User: A tyrosine at the end of a target helix has three binder side chains resting against it. I want to understand the site around it. The target is an ArsR family transcriptional regulator from Bacillales, and the design is a 64-residue minibinder.

Target: MALTTEQIAAISKALSDPIRLRILDLIQAGYDQLSSSPPVTCCTGGVCVCDIQDALGMAQSKVSYHLRELKNAGLVNETKVGKWNFYMINYFTLKMFQEELQHRYNGGAENDATKLGDSESNRAGSA

Starting binder: SAISEEELEEIAELFRRLYELIEALAALENNGGGDGDAEIQQLRRQIIQIVQEILRLLFRSPQS

Predicted starting complex, target first:
Amino acid sequence: MALTTEQIAAISKALSDPIRLRILDLIQAGYDQLSSSPPVTCCTGGVCVCDIQDALGMAQSKVSYHLRELKNAGLVNETKVGKWNFYMINYFTLKMFQEELQHRYNGGAENDATKLGDSESNRAGSA
Amino acid sequence: SAISEEELEEIAELFRRLYELIEALAALENNGGGDGDAEIQQLRRQIIQIVQEILRLLFRSPQS
């Protein structure tokens, strides 16, 4: 599925804030690189809002605003477990975004669609 | 290794410029600008440069 120009613009706008990029980086790194433990043991591969707040030293309303912007752009998915909200990266959206940028604006080459995925292992989607 | 604050600000600025350029290009194209329009061509070249830099930063190794 190709992204529309409007979707590319919306994703670009969502990524145009260093706080949102830091949030993505935290979610991608996960609890392996956070100093806290997940609030429940049954999850899940996402990161809880409270741990994002703690890592950033930021009020809940500010973090929630940024997470909503990321969710509305399709960059993260939310999962509720009990009273906890967990957020995980939507790698499908990131892959489509990279592929579309390369197709439209990087010489029309269709090769390197997987480099965003490799970047996820190297430098994770600008997260 | 962790992304520095300076790198995050750089990347965010690139996406902000990309957003603005995409919006500007769409506006010109909606107003009847054609493929031969020098302004459209210049915007496309700027978008290409921004995208190449974004993709370069996404593949950048930690400081080694």
């Amino acid at each position: 599925m190709a992204l529309t120009t409007e979707q590319i613009a919306a994703i670009s706008k969502a990524l145009s804030d260093p706080i949102r990029l830091r949030i993505l980086d935290l979610i991608q790194a996960g609890y392996d690189q956070l100093s806290s433990s997940p609030p429940v043991t049954c999850c899940t591969g996402g990161v809880c809002v409270c741990d994002i707040q703690d890592a950033l030293g930021m009020a809940q309303s500010k973090v929630s605003y940024h997470l909503r912007e990321l969710k509305n752009a399709g960059l993260v998915n939310e999962t509720k477990v009990g009273k906890w909200n967990f957020y995980m990266i939507n790698y499908f959206t990131l892959k489509m975004f990279q592929e579309e940028l390369q197709h439209r604006y990087n010489g029309g080459a269709e090769n390197d669609a997987t480099k965003l995925g490799d970047s996820e292992s190297n430098r994770a989607g600008s997260a | 290794s962790a992304i520095s604050e300076e790198e995050l600000e750089e990347i965010a600025e690139l996406f902000r410029r990309l957003y603005e350029l995409i919006e500007a290009l769409a506006a010109l194209e909606n107003n009847g600008g054609g493929d031969g329009d020098a302004e459209i061509q210049q915007l496309r070249r700027q978008i290409i440069q921004i995208v190449q830099e974004i993709l370069r930063l996404l593949f950048r190794s930690p400081q080694s």

Model: That is the target's Tyr105, which meets Ile47, Ile48 and Val51 on the binder's second helix. The binder's first helix lies along the target from Ile8 to Arg22. All structures and outcomes here are computed predictions, untested by experiment. Each step makes swaps in the incumbent, the best binder so far.

User: Take I3W/F15V/L58Y/F59Y. The binder's first-helix Phe15 sits against target Ser12, Leu15, Ser16 and Phe97. Its Ile3 and Phe59 graze target Asp25 and Gln98 respectively, and its Leu58 has no steady partner. Does this make a weaker binder?

Model: Yes, a far weaker one is predicted. Val15 misses target Phe97, the pose shifts, and binder Leu55 leaves target Gln102. Losing the ring from a largely hydrophobic patch is a likely cause, though the four swaps cannot be separated.

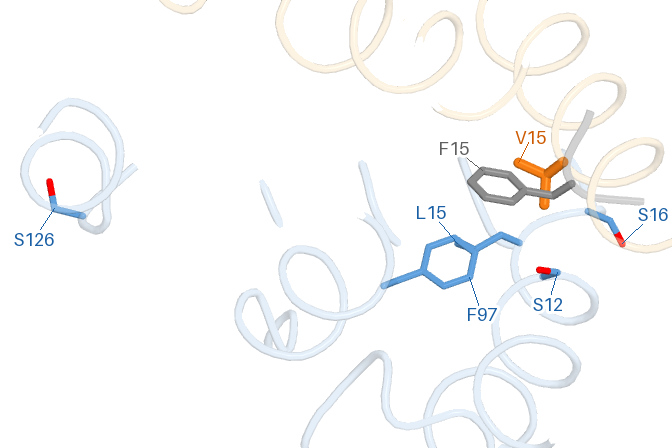
F15V near target Ser12, Leu15, Ser16 and Phe97, with the old side chain gray, the new one orange and target residues blue. These views use one predicted model apiece and draw its polar contacts as dashes; the text follows the consensus of the predictions, so the two can differ.

User: In the first helix, Leu8 lies on target Leu21 and Arg22, and Arg16 on target Ser16. Tell me plainly whether L8F/R16S helps or harms.

Model: Neither, really, in the prediction, so the incumbent stays. Phe8 adds target Pro18 and Asp25, while the new serine only brushes target Ser16. Gain and loss may cancel, or both may be minor.

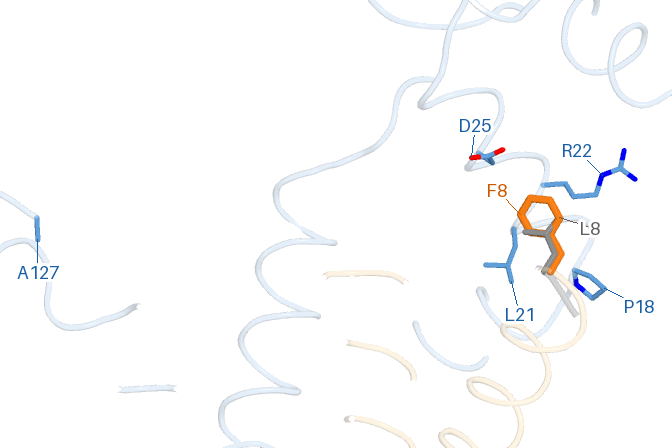
L8F beside target Pro18, Leu21, Arg22 and Asp25.

User: Binder Glu5 forms a salt bridge with target Arg22, Ala12 nestles against target Ser16, Asp17 and Pro18, and Ile22 meets target Ile8. What does E5D/A12G/F15H/I22L, which also changes the ring by target Phe97, do to the interaction?

Model: Nothing notable; the modelled interaction holds, and the incumbent stays. Asp5 keeps the bridge, Gly12 makes only faint contact, and Leu22 adds target Thr5, Ala9 and Tyr105. His15 retains all of phenylalanine's partners, suggesting that another flat ring can serve there.

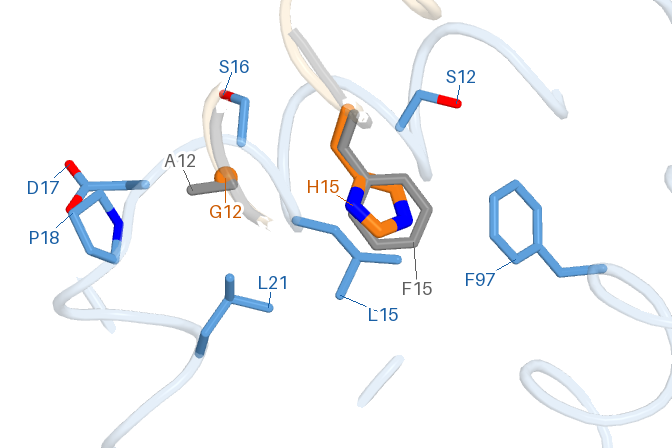
F15H and A12G with target Ser12, Leu15, Ser16, Pro18 and Phe97.

User: A2L/E5D/Q42R/F59R shortens the acid bridging to target Arg22 and replaces the ring skimming target Gln98. Binder Ala2 and Gln42 have no lasting contacts. Does it bind less or more avidly?

Model: About equally avidly, as computed, and it is not kept. In a shifted pose, binder Leu2 and Ile3 lean on target Asp25, the bridge survives, and Arg59 finds no regular partner. Extra contact from the N-terminal loop seems to be worth little.

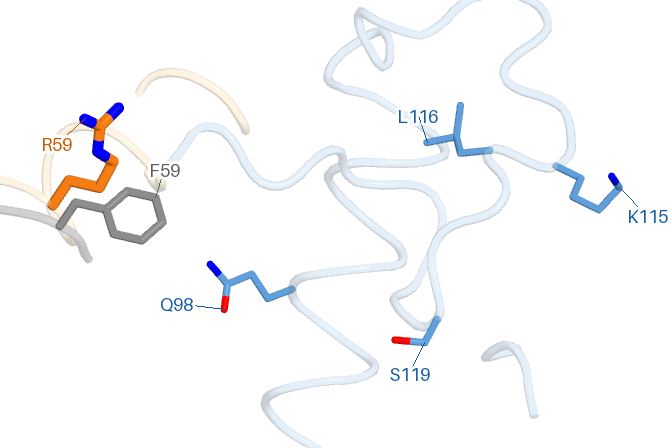
F59R with target Gln98, Lys115, Leu116 and Ser119.

User: Binder Leu8 and Ile11 both cover target Leu21, while its Ser1 and Leu57 make no stable contact. Does binding rise after S1P/L8K/I11F/L57M?

Model: No, predicted binding falls steeply. Lys8 gains a salt bridge to target Asp25, but Phe11 hardly reaches target Leu21. That leucine may be poorly served by a nearby charge or a rigid ring, with the new bridge unable to compensate.

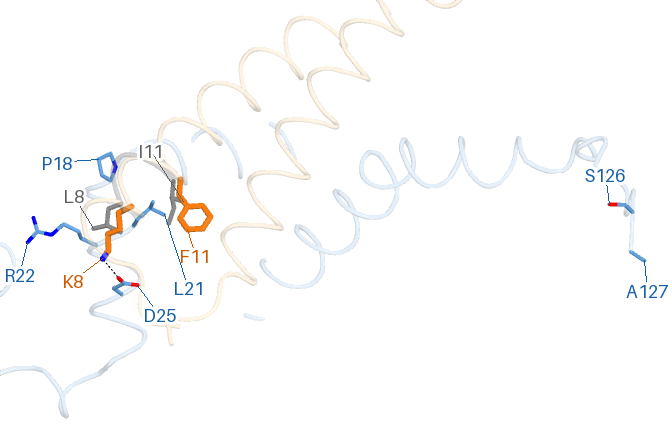
L8K and I11F around target Leu21, Arg22 and Asp25.

User: I11L/I22L/G34P/F59R changes the side chains meeting target Leu21, Ile8 and, faintly, Gln98, plus a binder loop glycine with no partner. Could it cost some grip?

Model: No, the expected grip stays about as before, as does the incumbent. The pose moves, with Leu11 still on target Leu21, Leu22 spanning target Thr5, Ile8, Ala9 and Tyr105, and Arg59 on target Leu116. Leucine seems an acceptable substitute for both isoleucines, though the wider contact brings no clear gain.

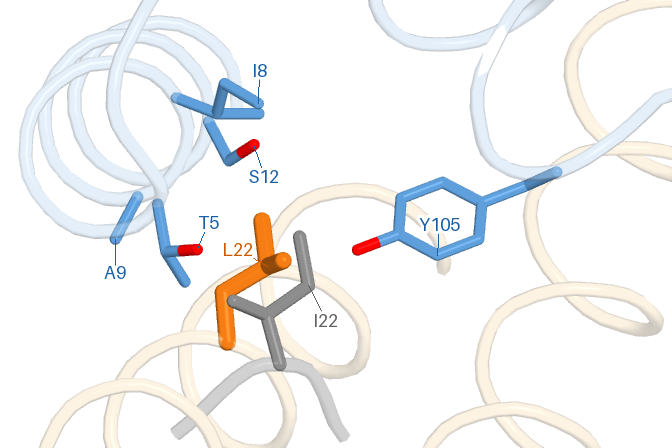
I22L among target Thr5, Ile8, Ala9 and Tyr105.

User: A2Q/E5Y/L8G/R44I replaces the acid paired with target Arg22 and the leucine on target Leu21 and Arg22. Binder Ala2 is free, and its Arg44 skims target Arg104 and Tyr105. Is this binder weaker?

Model: Yes, it is predicted to be weaker. Tyr5 loses the bridge, Gly8 scarcely meets the target, and binder Leu18 slips off target Leu101 as the pose changes. Removing both a charge pair and hydrophobic cover plausibly loosens this end of the helix.

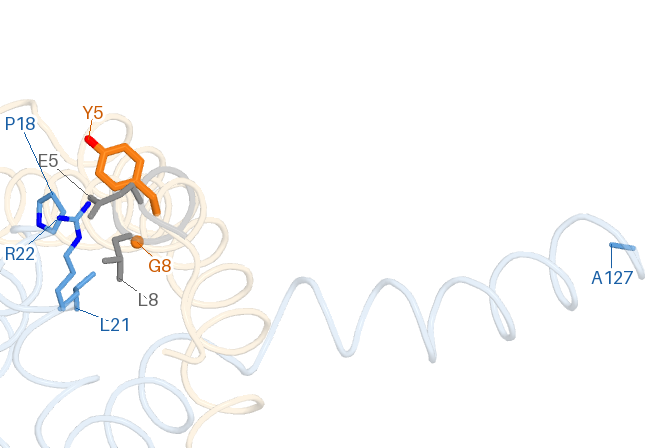
L8G and E5Y near target Pro18, Leu21 and Arg22.

User: Binder Leu18, Ile22 and Ile48 rest on target Leu101, Ile8 and Tyr105 respectively, and Ile3 brushes target Asp25. Does I3W/L18K/I22V/I48Y help or harm?

Model: It harms predicted binding severely. The binder cannot be placed reliably, so there are no new contacts to read. One suspect is Lys18, which puts a charge where leucine meets leucine in the incumbent.

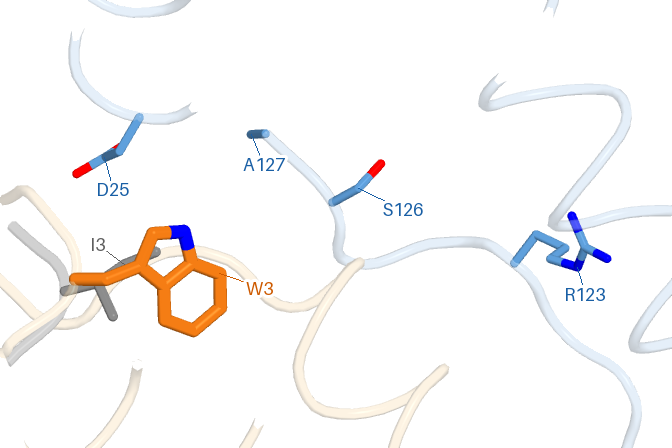
I3W with target Asp25, Arg123, Ser126 and Ala127.

User: Binder Ala12 faces target Ser16 through Pro18, and Tyr19 lies on target Ala9, Ser12 and Lys13. In the second helix, Gln52 hydrogen-bonds to target Asn106 and Phe59 grazes target Gln98. Say what A12V/Y19F/Q52Y/F59Y does to the interaction.

Model: It greatly loosens the modelled interaction. Val12 and Phe19 keep their neighbours, but the hydrogen bond goes, and binder Glu9, Phe15 and Val51 lose target Pro18, Ser12 and Tyr105 respectively. Branched valine may wedge the surfaces apart, though the other swaps could contribute.

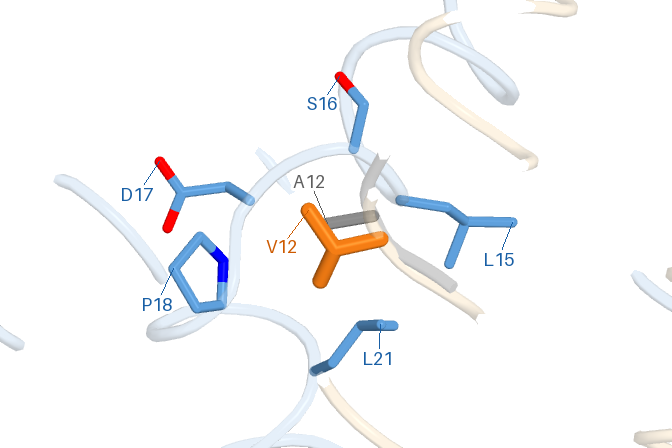
A12V facing target Ser16, Asp17 and Pro18.

User: Binder Glu9 rests on target Pro18, Gln52 has that hydrogen bond, and Ile3 and Arg60 lightly touch target Asp25 and Arg123. Does I3A/E9G/Q52M/R60Q bind less or more avidly than the incumbent?

Model: About equally, by prediction, so it is not adopted. Gly9 and Met52 keep only glancing contacts, and Ala3 and Gln60 have none that last. The bond to target Asn106 looks dispensable, making it a less likely explanation for the previous step.

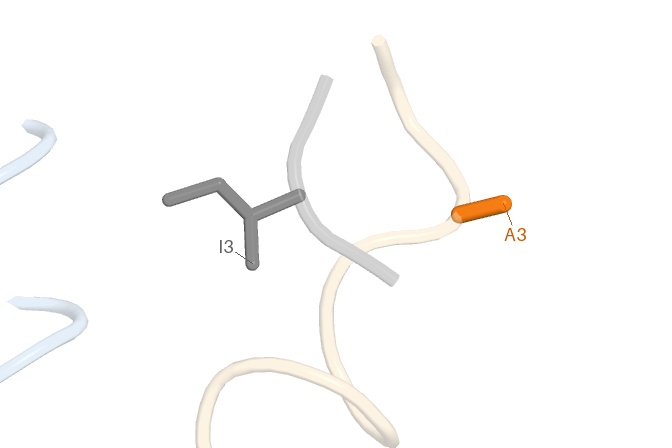
I3A, with the old binder laid onto the new pose and no target residue near enough to draw.

User: Binder Leu8 covers target Leu21 and Arg22, and second-helix Leu55 meets target Gln102 and Asn106. Does binding rise after L8M/L55F?

Model: Yes, predicted binding rises, and this becomes the incumbent. Met8 keeps both partners and adds target Asp25, while Phe55 lies across target Gln98, Leu101 and Gln102. A flexible nonpolar chain and a broad ring may each fit more fully, but neither swap is tried alone.

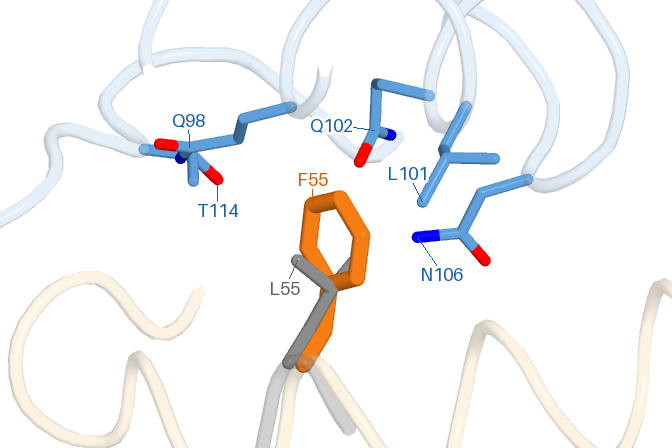
L55F beside target Gln98, Leu101, Gln102 and Asn106.

User: In this incumbent, Leu18 touches target Ser12 and Leu101, Ile47 target Tyr105, and Phe59 target Gln98, while Ser61 is free. Could L18F/I47V/F59L/S61T cost some grip?

Model: Yes, the computed grip loosens sharply. Phe18 adds target Ile8 and Tyr105, Val47 keeps its partner, and Leu59 mostly withdraws. These contacts don't explain so large a loss, although crowding by the ring at 18 is possible.

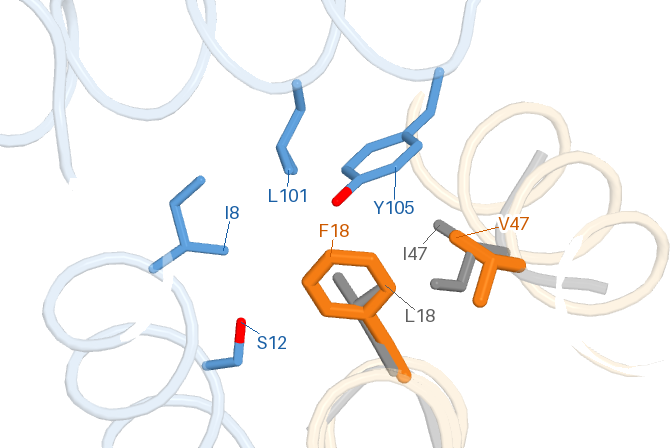
L18F and I47V with target Ile8, Ser12, Leu101 and Tyr105.

User: Binder Ile11 still sits on target Leu21 and Ile22 on target Ile8, while its Ala2 and Gln41 lack steady partners. Does A2L/I11L/I22L/Q41R make it weaker?

Model: Not weaker; stronger, in fact, according to the prediction, so these swaps join L8M/L55F in the incumbent. Leu11 holds target Leu21, and Leu22 adds target Thr5, Ala9 and Tyr105. The pose shifts, bringing binder Glu23 onto target Ala9, and binder Leu25 and Ala26 onto target Thr5. This longer interface may explain the gain. Yet all three leucine swaps appear in earlier neutral steps, so the benefit may depend on the combination.

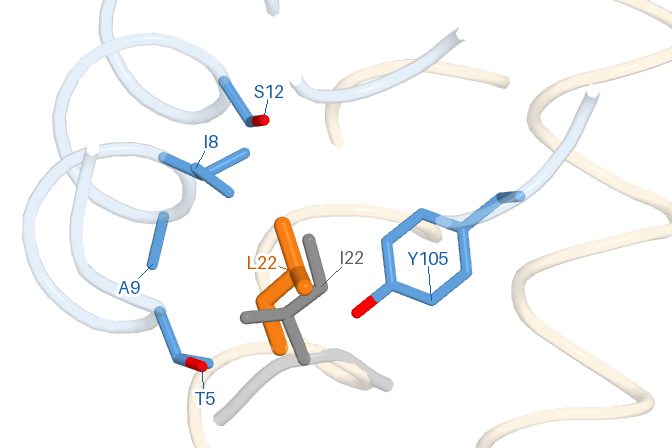
I22L with target Thr5, Ile8, Ala9, Ser12 and Tyr105.

User: Binder Glu9 and Ala12 adjoin target Pro18, Phe15 reaches target Phe97, and Leu22 fills the patch around target Ile8. Does E9F/A12L/F15L/L22W help or harm?

Model: It does great harm in the prediction, leaving no trustworthy bound arrangement. Added bulk at 12 or 22 and the missing ring at 15 are all plausible causes.

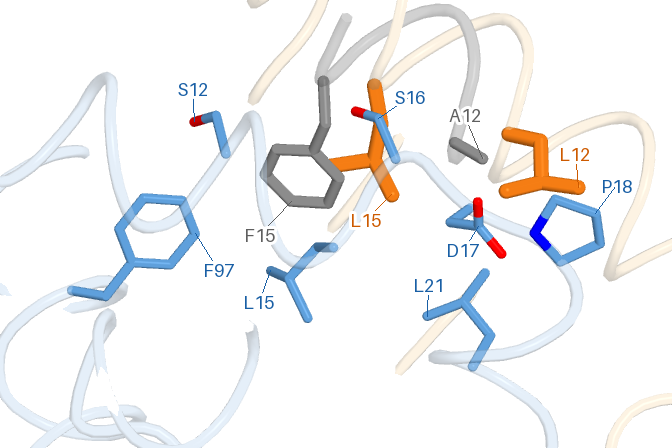
A12L and F15L near target Leu15, Ser16, Asp17, Pro18 and Phe97.

User: Binder Gln52 now just grazes target Tyr105 and Asn106, and Phe59 rests on target Gln98. What does Q52N/F59R do to the interaction?

Model: Nothing notable is predicted, and the incumbent stands. Asn52 brushes target Asn106 and Gly107, Arg59 brushes target Gly108, and binder Glu23 leaves target Ala9 as the pose adjusts. Both swapped positions appear tolerant.

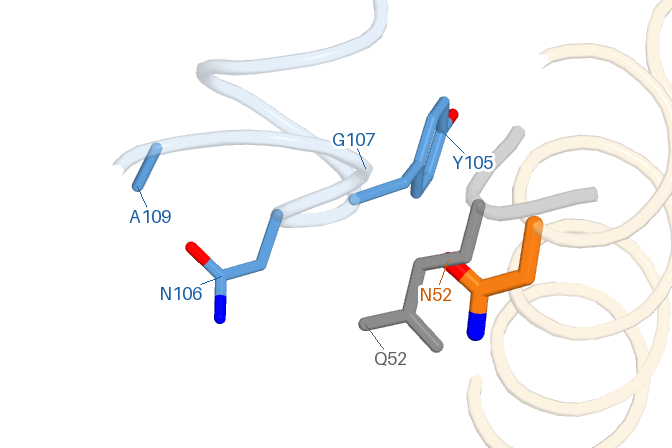
Q52N beside target Tyr105, Asn106 and Gly107.

User: Binder Ala12 sits against target Ser16, Asp17 and Pro18, and Phe55 against target Gln98, Leu101, Gln102 and Asn106. Does A12L/F55K bind less or more avidly?

Model: Far less avidly, as modelled. Leu12 adds target Leu21, and Lys55 trades the ring's packing for a hydrogen bond to target Asn106 and a salt bridge to target Asp112. The pose shifts, and binder Met8, Leu11 and Phe15 lose target Asp25, Leu21 and Ser12 respectively. Bulk at 12 may again pry the helix away, though the lost ring could matter too.

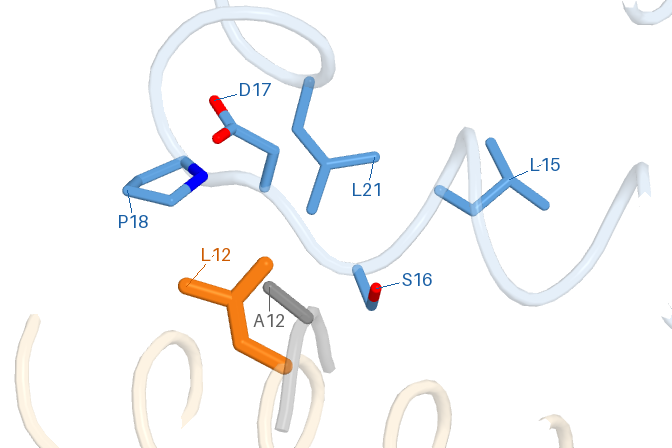
A12L facing target Ser16, Asp17, Pro18 and Leu21.

User: Which design is best overall?

Model: The one carrying A2L/L8M/I11L/I22L/Q41R/L55F, which has a confidently modelled interface and is predicted to bind better than the start: SLISEEEMEELAELFRRLYELLEALAALENNGGGDGDAEIRQLRRQIIQIVQEIFRLLFRSPQS

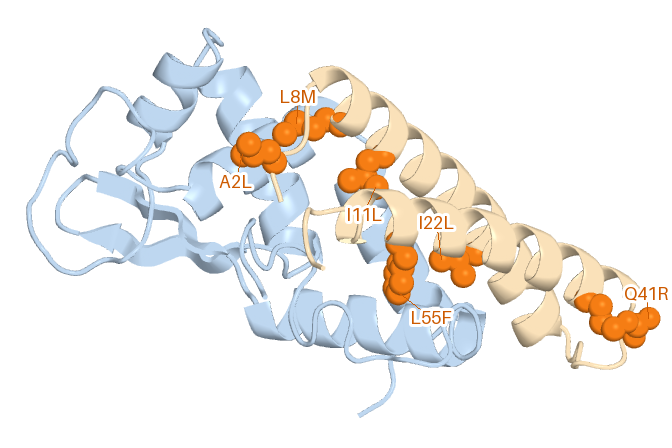
The final complex, with the target pale blue, the binder pale orange and side chains that differ from the start as orange spheres.

User: What does this target want from a binder?

Model: The predictions favor a closely fitted, mostly nonpolar face, although grouped swaps make each preference an inference. On the binder's first helix, that means methionine or leucine at 8 and an aliphatic residue at 11 near target Leu21 and Arg22, a small residue at 12, and an aromatic ring at 15 reaching target Phe97. Leucines at 18 and 22 cover target Leu101 and Ile8, with binder Tyr19 alongside.

On the second helix, they favor keeping aliphatic residues at 47, 48 and 51 around target Tyr105, with phenylalanine at 55 over target Gln98, Leu101 and Gln102. Binder positions 52 and 59 look more forgiving.

They disfavor designs that enlarge 12, remove the ring at 15, strip 8 to glycine, put phenylalanine at 11 or 18, or bring lysine into 8, 18 or 55, even where it gains a salt bridge.